The target is 2-hydroxychromene-2-carboxylate isomerase, an enzyme from Pseudomonadota bacteria. The site approached by our nanobody combines a helical surface with an adjoining loop, mixing hydrophobic and charged side chains.

Target sequence: MPAKTLEFIFDLVSPNAYLAWWPMKDMLARTGATLEITPVLLGGMHKLTGNAPPMIRDADVKGKVEYGFLEMRRFVAKHGLDRFALPQPFPFPTMTLQRMLLAVEGAERIALAEHLLVAIFERGLDVTDPAALGADLAAGGFDAAALAEAAQDPAIKQRLADNTAAAVERGAFGIPTWFVGSEMFFGKERLGQIEDELAG

Starting nanobody: EVQLVESGGGVVQPGGSLRLSCAASGFWFGMYGMSWVRQAPGKGPEWVSWISIVSRGTFYADSVKGRFTISRDNSKNTLYLQMNSLRPEDTALYYCATDREGRRPFDSSSQGTLVTVSS

The two are predicted to dock like this:
């Protein structure tokens, strides 16, 4: 059977995107699937769907936000993600970063996404500090000036907006979301179902 | 408002032990890694240790490895530093912080707790 494509509807703001990333890589190795990252803006997705961050959406359900944090810590422990922590500030703006992801393609986009996930959720990079962001990108071997310039390109700005609207039209309402063909999967807990789909 | 309140400092002889505590409130303590930082008189801040959101993820400066143990109790929103085999050069103001390098607590009111190691 030809190798399947796993599409990841992706915004760097999501701690669950970081958490899913690592077992997803193992799953890709096991199945031989190709990863494609579709950068979107989670805030735009929430606006278009009426969804909200879990801490706002679930605030009135006693115990639910706390249970979500418990489950995240369990996931961290299970997968040995000992460097994970929320950055400061959290949440943080990702519009510029998502546009930088659109400025590169294929393996380079995957490498940039992984680099930034690590910078943010393991090293605590403050992405609102342009000098710190630029230095971190350069240390990772990326052309920070070229990425920053590309993030101002009206075509790239429009592509991010279009990606976000298109993901919502396909049924996405939050992150992490994946597609295998027309099959949508939501949540880091769905990786087993995704693996089954990729193997079938 | 974020608050970090340190305690447990004091005067101790070389070779002695102290246990520091940091009581946290006003933020999601269990979702942040926590640091201990110290500042000796006339010196700049020195990172001492960091612990991830899970207790097994611990990291130490070379100067304290094997002598200090960082831990946390997420149910009590409390961070700890067990300091054994204390040396005069450990004399400093100790404080906790919410980032890995102790640079940018959000709205922190941390004042620190003084540790003096002297004969």
């Amino acid at each position: 059977m030809p190798a399947k494509t796993l599409e990841f509807i992706f915004d760097l703001v999501s701690p669950n995107a970081y958490l899913a990333w690592w077992p997803m890589k193992d799953m890709l190795a096991r199945t031989g699937a190709t990863l494609e990252i579709t950068p979107v803006l989670l805030g735009g997705m929430h606006k278009l769907t009426g969804n909200a961050p879990p801490m706002i959406r679930d605030a009135d359900v006693k115990g639910k936000v706390e249970y979500g944090f418990l489950e995240m810590r369990r996931f961290v422990a299970k997968h040995g993600l000992d460097r994970f922590a929320l950055p400061q500030p959290f949440p943080f703006p990702t519009m510029t970063l998502q546009r930088m992801l659109l400025a590169v393609e294929g393996a380079e986009r995957i490498a940039l996404a992984e680099h930034l996930l690590v910078a943010i959720f393991e090293r605590g990079l403050d992405v609102t500090d342009p000098a710190a962001l630029g230095a971190d990108l350069a240390a990772g071997g990326f052309d920070a000036a070229a990425l920053a310039e590309a993030a101002q390109d009206p075509a790239i700005k429009q592509r991010l907006a279009d990606n976000t609207a298109a993901a919502v039209e396909r049924g996405a309402f939050g992150i992490p979301t994946w597609f295998v063909g027309s099959e949508m999967f939501f949540g880091k807990e769905r990786l087993g179902q995704i693996e089954d789909e990729l193997a079938g | 408002e974020v608050q970090l309140v340190e305690s447990g400092g004091g005067v101790v002889q070389p070779g002695g032990s102290l246990r520091l505590s940091c009581a946290a409130s006003g933020f999601w303590f269990g979702m942040y890694g926590m640091s201990w930082v110290r500042q000796a008189p006339g010196k700049g801040p020195e990172w001492v240790s960091w612990i991830s959101i899970v207790s097994r993820g611990t990291f130490y400066a070379d100067s304290v490895k094997g002598r200090f143990t960082i831990s946390r109790d997420n149910s009590k929103n409390t961070l700890y530093l067990q300091m054994n085999s204390l040396r005069p050069e450990d004399t400093a103001l100790y404080y906790c912080a919410t980032d890995r390098e102790g640079r940018r607590p959000f709205d922190s009111s941390s004042q620190g707790t003084l540790v003096t190691v002297s004969s």

Nothing here is measured in a laboratory: the structures are computed, and so is the effect of every edit. Residues are numbered sequentially along each chain, not by an antibody scheme.

## Isoleucine at 54

What does one extra carbon do in V54I? It is predicted to strengthen binding. The binder's Val54 touches only target Val76, whereas Ile54 also reaches Arg73 and Ala77, probably covering the helix more fully. This mutant becomes the current lead.

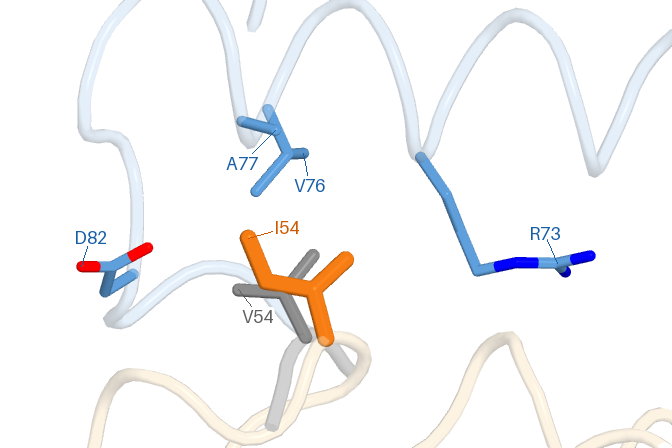
V54I beside target Arg73, Val76, Ala77 and Asp82, with the old side chain gray, the new one orange and target residues blue. Throughout, dashed lines are the polar contacts of just the one model drawn; the text goes by what most predictions agree on, which may be fewer bonds.

## Two tryptophans

How does G33W+R56W fare? It is a far poorer predicted binder. In the current lead, Gly33 grazes target Ala85, while Arg56 hydrogen-bonds to the backbone of target Ala77 and forms a salt bridge with Asp82. The mutant cannot be placed reliably. Crowding is plausible, but either ring could be responsible.

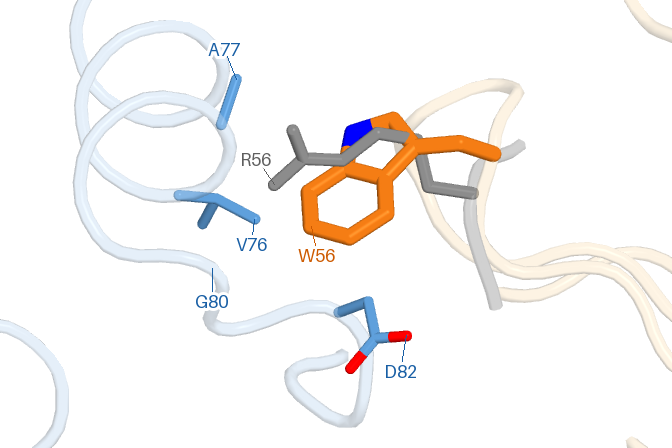
R56W with target Val76, Ala77, Gly80 and Asp82.

## Glutamine at 28

What if W28Q trades an aromatic ring for an amide? The edit is expected to hurt. Both side chains rest against target Met55 and Phe69, so the partners alone do not explain it. Polar glutamine may simply suit that oily patch less well.

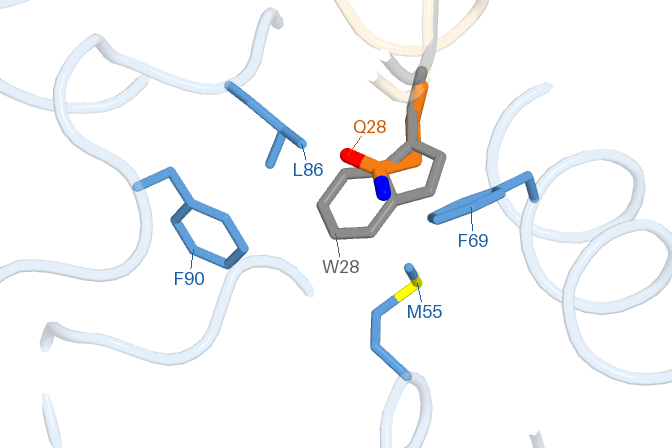
W28Q with target Met55, Phe69, Leu86 and Phe90.

## Serine at 56

Does R56S make a difference? Predicted binding hardly moves, and the current lead stays. Arginine's salt bridge to target Asp82 and its contacts with Ala77 give way to a serine hydrogen bond to Asp82, while binder Met31 picks up target Arg73. The salt bridge appears replaceable.

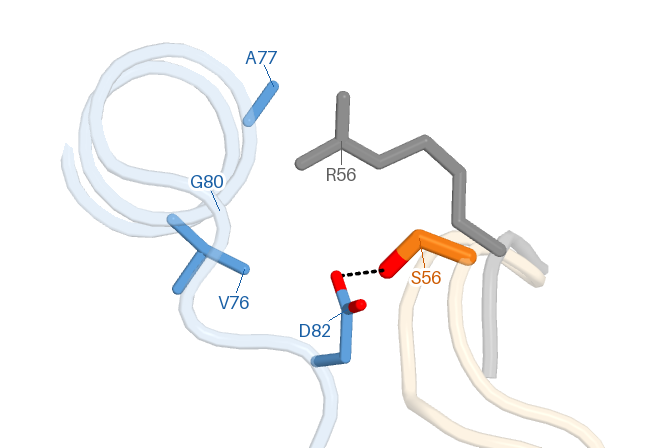
R56S near target Val76, Ala77, Gly80 and Asp82.

## Positions 28 and 31

What should we expect from W28Q+M31L? The pair is predicted to weaken binding greatly, leaving no dependable arrangement of the complex. The current lead's Met31 nestles among target Phe69, Met72, Phe84 and Leu86. W28Q alone costs less, which suggests that branched leucine adds to the damage.

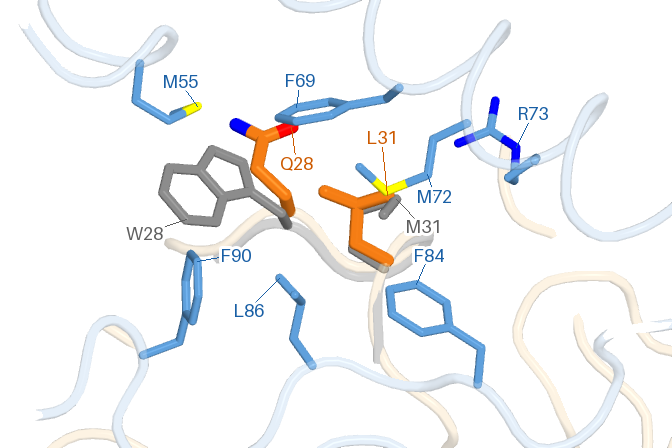
W28Q+M31L among target Met55, Phe69, Met72, Arg73, Phe84, Leu86 and Phe90.

## Positions 28 and 56

Where does W28P+R56T land? It is predicted to bind about as well as the current lead, and is not kept. Pro28 retains target Phe69 but loses Met55, and Thr56 replaces arginine's contacts with a hydrogen bond to target Asp82.

Elsewhere, binder Arg103 and Arg104 gain hydrogen bonds to target Gln88 as binder Phe106 stops packing there. These gains may offset the losses.

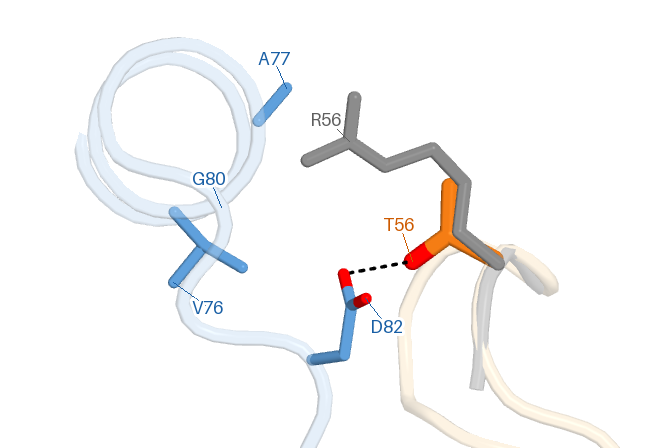
R56T beside target Val76, Ala77, Gly80 and Asp82.

## Proline at 57

What happens when G57P stiffens the binder's backbone? The mutant is a poorer predicted binder. Pro57 presses on target Asp82, which glycine only brushes, but neighbouring Arg56 loses its packing on target Ala77 and Asp82 and its hydrogen bond to Ala77. Proline may bend the loop unfavourably.

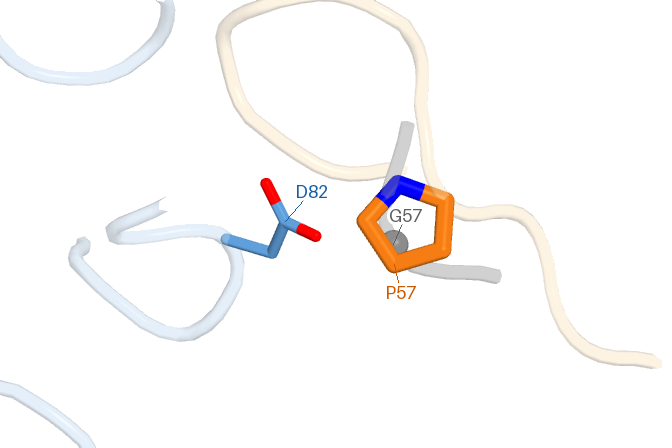
G57P next to target Asp82.

## Histidine at 106

How much does F106H change? Very little in predicted binding, so Phe106 stays. Phenylalanine lies against target Gln88 and bonds to it through its own backbone, while histidine scarcely reaches it. Binder Arg100 gains hydrogen bonds to the backbones of target Arg83 and Glu122, perhaps compensating.

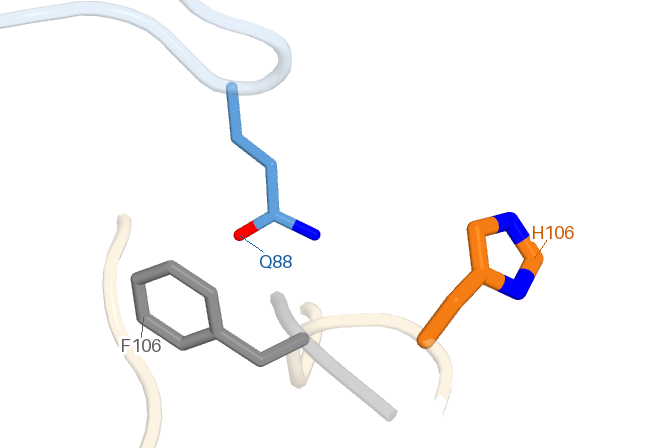
F106H next to target Gln88.

## Valine at 31

What comes of M31V, one hydrophobic residue for another? It is expected to hurt badly. Met31 fills the target's hydrophobic cluster and pairs its backbone with that of target Leu86, but with valine no trustworthy pose emerges. A short, branched side chain probably cannot match methionine's flexible reach.

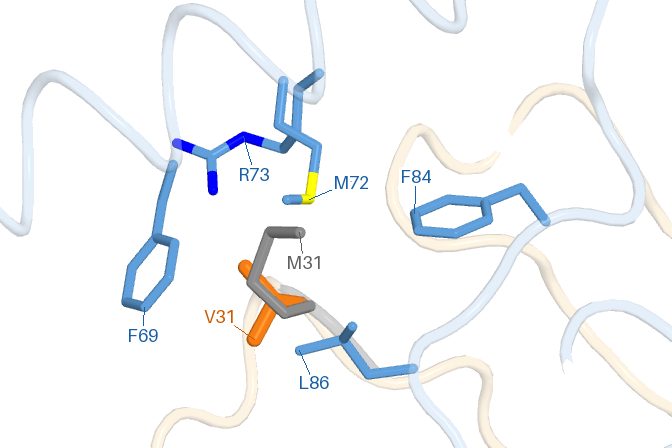
M31V with target Phe69, Met72, Arg73, Phe84 and Leu86.

## Positions 28 and 30

What if W28D+G30W moves the tryptophan along the loop? We get a far poorer predicted binder. Beforehand, Trp28 covers target Met55 and Phe69, and Gly30 just meets target Arg73; afterwards, the placement is uncertain. Charge beside a hydrophobic patch, bulk in place of glycine, or both could be responsible.

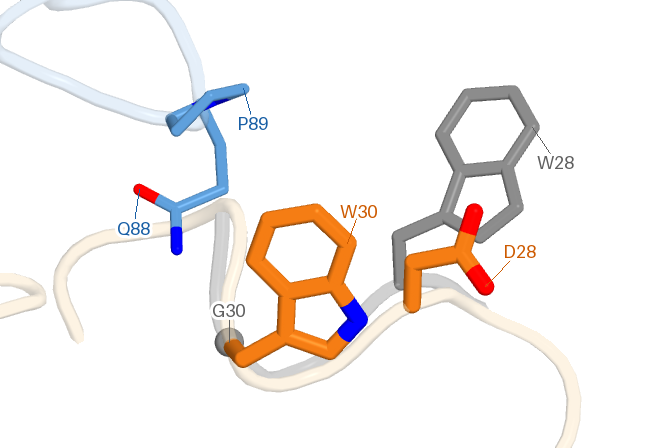
W28D+G30W with target Gln88 and Pro89, the old binder laid onto the new pose.

## Positions 50 and 100

Does W50N+R100Y shift the balance? Predicted binding is essentially level, and neither edit is carried forward. Position 50 gives up faint contact with target Asp82 and Arg83. Where Arg100 has no consistent partner, Tyr100 bonds to the backbones of target Leu86 and Gln88 and lies against Pro87, Gln88, Arg123 and Gly124.

Binder Tyr32, Thr98 and Glu101 also gain interactions. A busier interface need not be a better one, and the contacts do not tell us why.

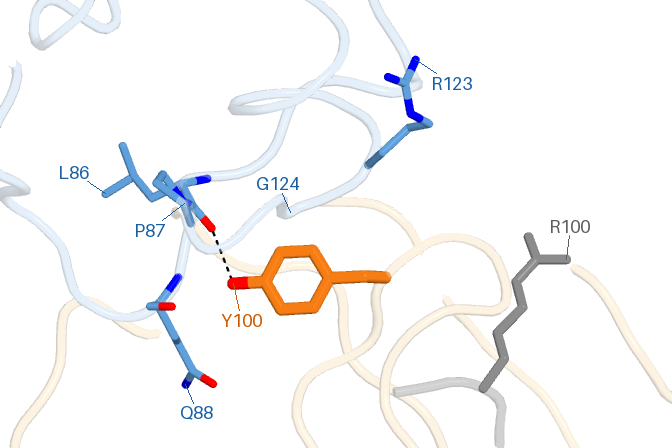
R100Y with target Leu86, Pro87, Gln88, Arg123 and Gly124, the old binder overlaid on the new pose.

## Asparagine at 31

How does the polar edit M31N do? It is predicted to weaken binding sharply, and the mutant finds no convincing position on the target. An amide is presumably a poor substitute for methionine against target Phe69, Met72, Phe84 and Leu86. Taken with valine and leucine, this suggests that shape matters alongside hydrophobicity.

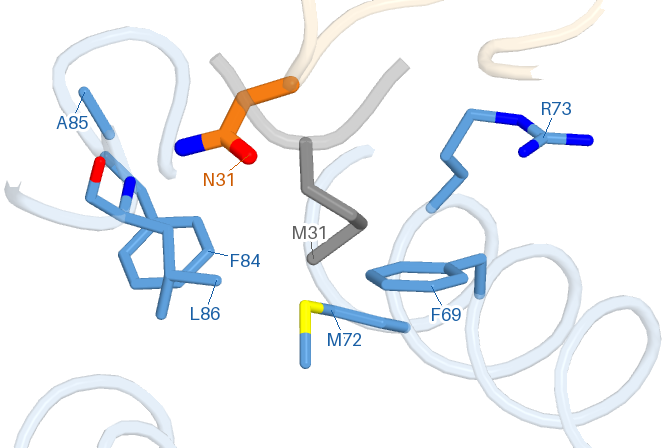
M31N among target Phe69, Met72, Arg73, Phe84, Ala85 and Leu86.

## Arginine at 57

What does a positive charge bring in G57R? The edit is expected to help, and joins V54I in the current lead. Glycine barely meets target Asp82, whereas arginine lies along both Asp82 and Arg83. That added packing seems to outweigh the like charge of target Arg83 and the loss of binder Phe106's packing on target Gln88.

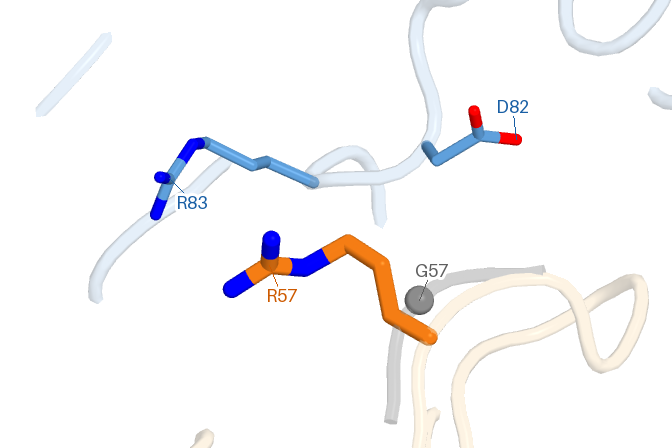
G57R beside target Asp82 and Arg83.

## Positions 32 and 54

What follows when Y32D+I54T makes two positions more polar? The result is a much poorer predicted binder, with no reliable docking. The current lead's Tyr32 leans on target Leu86 and Gln88, and its Ile54 on target Arg73, Val76 and Ala77. Both edits remove nonpolar surface, a likely cost that we cannot divide between them.

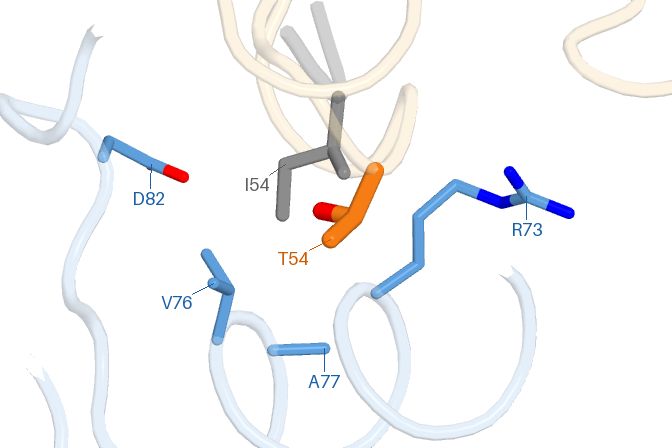
I54T with target Arg73, Val76, Ala77 and Asp82.

## Lysine at 101

Does reversing a charge with E101K matter? Expected binding is about the same, so the current lead stands. Glu101 forms a salt bridge with target Arg83, while lysine has no lasting target contact. As at position 56, the charge pair seems to contribute little overall.

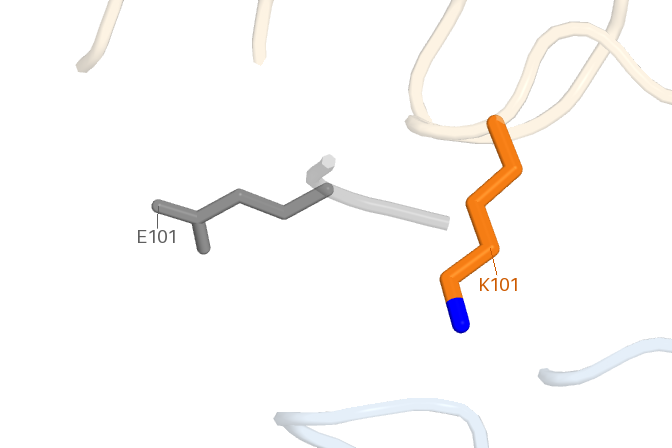
E101K, the old binder laid onto the new pose, with no target residue close enough to draw.

## Positions 33 and 98

What about G33I+T98S, which enlarges one residue and trims another? This mutant is a better predicted binder and becomes the current lead. Ile33 packs against target Ala85, which glycine only skims. Ser98 keeps threonine's hydrogen bond to target Gln88 and adds one through its backbone, while binder Arg100 bonds to the backbone of target Glu122. Either edit, or both, may supply the gain.

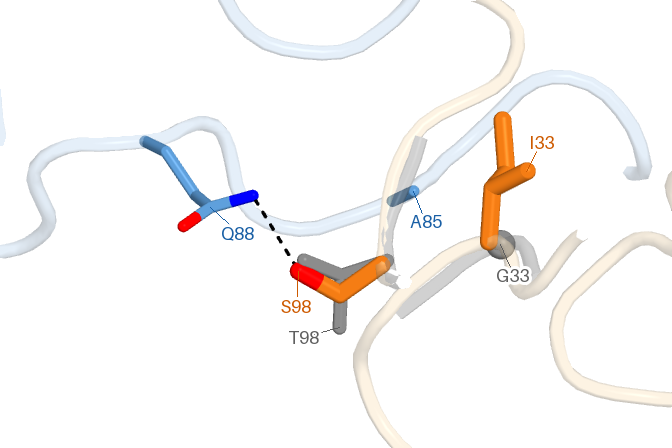
G33I+T98S with target Ala85 and Gln88.

## Positions 28 and 57

How do the smaller side chains of W28L+R57N perform? They are predicted to weaken binding. Trp28 now touches target Phe90 as well as Met55 and Phe69, and leucine misses Phe90. Asn57 hardly reaches target Asp82 and Arg83, where arginine packs. Lost coverage at either position could explain the decline.

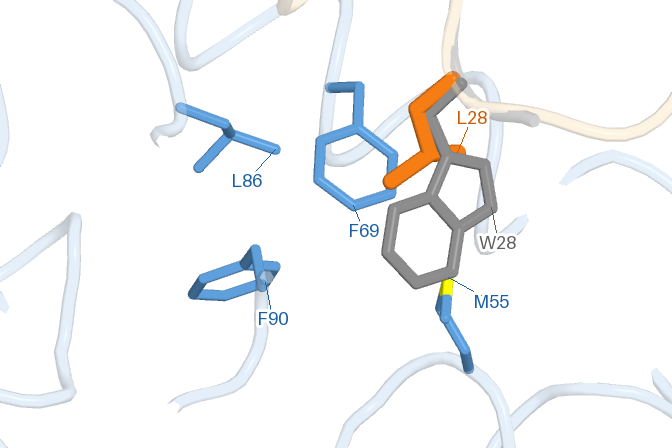
W28L near target Met55, Phe69, Leu86 and Phe90.

## Positions 32 and 106

What do the aromatic swaps Y32W+F106Y do? Together they are expected to hurt. Tyr32's packing on target Leu86 and Gln88 becomes a glancing tryptophan contact with Ala85 and Leu86, and position 106 loses its backbone bond to target Gln88. Binder Phe27 gains target Met55 and Phe69, and binder Trp28 gains target Leu86, apparently without making up the difference.

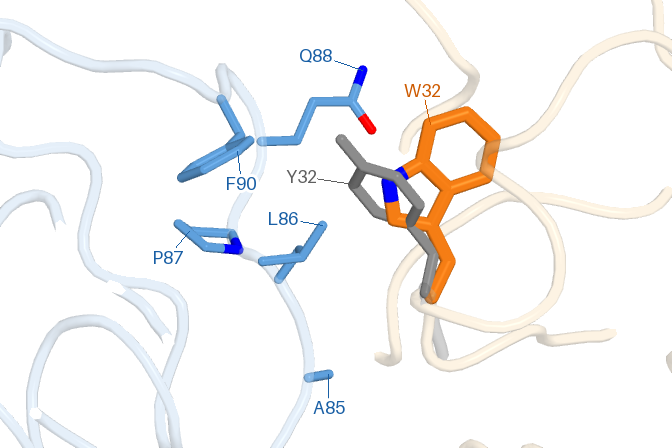
Y32W with target Ala85, Leu86, Pro87, Gln88 and Phe90.

## What the target wants

The best design of the series carries G33I+V54I+G57R+T98S. It is a far better predicted binder than the start, with a confidently modelled interface.

Final nanobody: EVQLVESGGGVVQPGGSLRLSCAASGFWFGMYIMSWVRQAPGKGPEWVSWISIISRRTFYADSVKGRFTISRDNSKNTLYLQMNSLRPEDTALYYCASDREGRRPFDSSSQGTLVTVSS

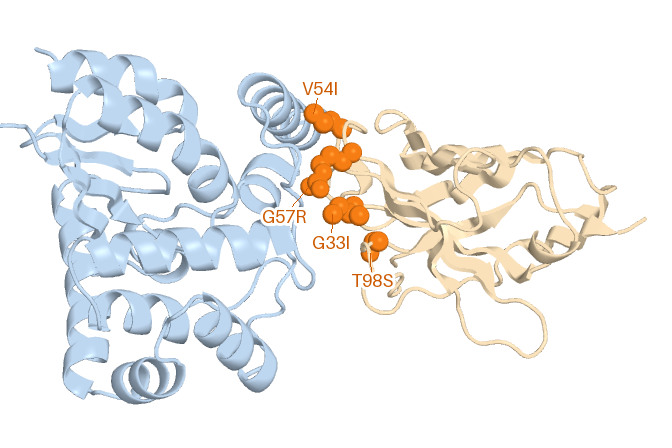
The whole final complex, target pale blue and binder pale orange, with side chains that differ from the start as orange spheres.

The predictions favor well-fitted hydrophobic contact. Binder Met31 sits among target Phe69, Met72, Phe84 and Leu86, and Ile53 and Ile54 cover the neighbouring surface from Arg73 to Ala85. Binder Trp28 spans target Met55, Phe69 and Phe90, although proline is tolerated at 28 alongside R56T.

Along the target's loop, they favor binder Tyr32 against Leu86 and Gln88, a long arginine at 57 against Asp82 and Arg83, and the binder's Ile33 and Ser98 together, packing on Ala85 and bonding to Gln88 respectively. The salt bridges from binder positions 56 and 101 appear dispensable.

They argue against branched or polar replacements for Met31, glutamine at 28 and proline at 57. Judging from paired edits only, they also disfavor tryptophan at 30 or 33, replacing Tyr32, and making position 54 polar.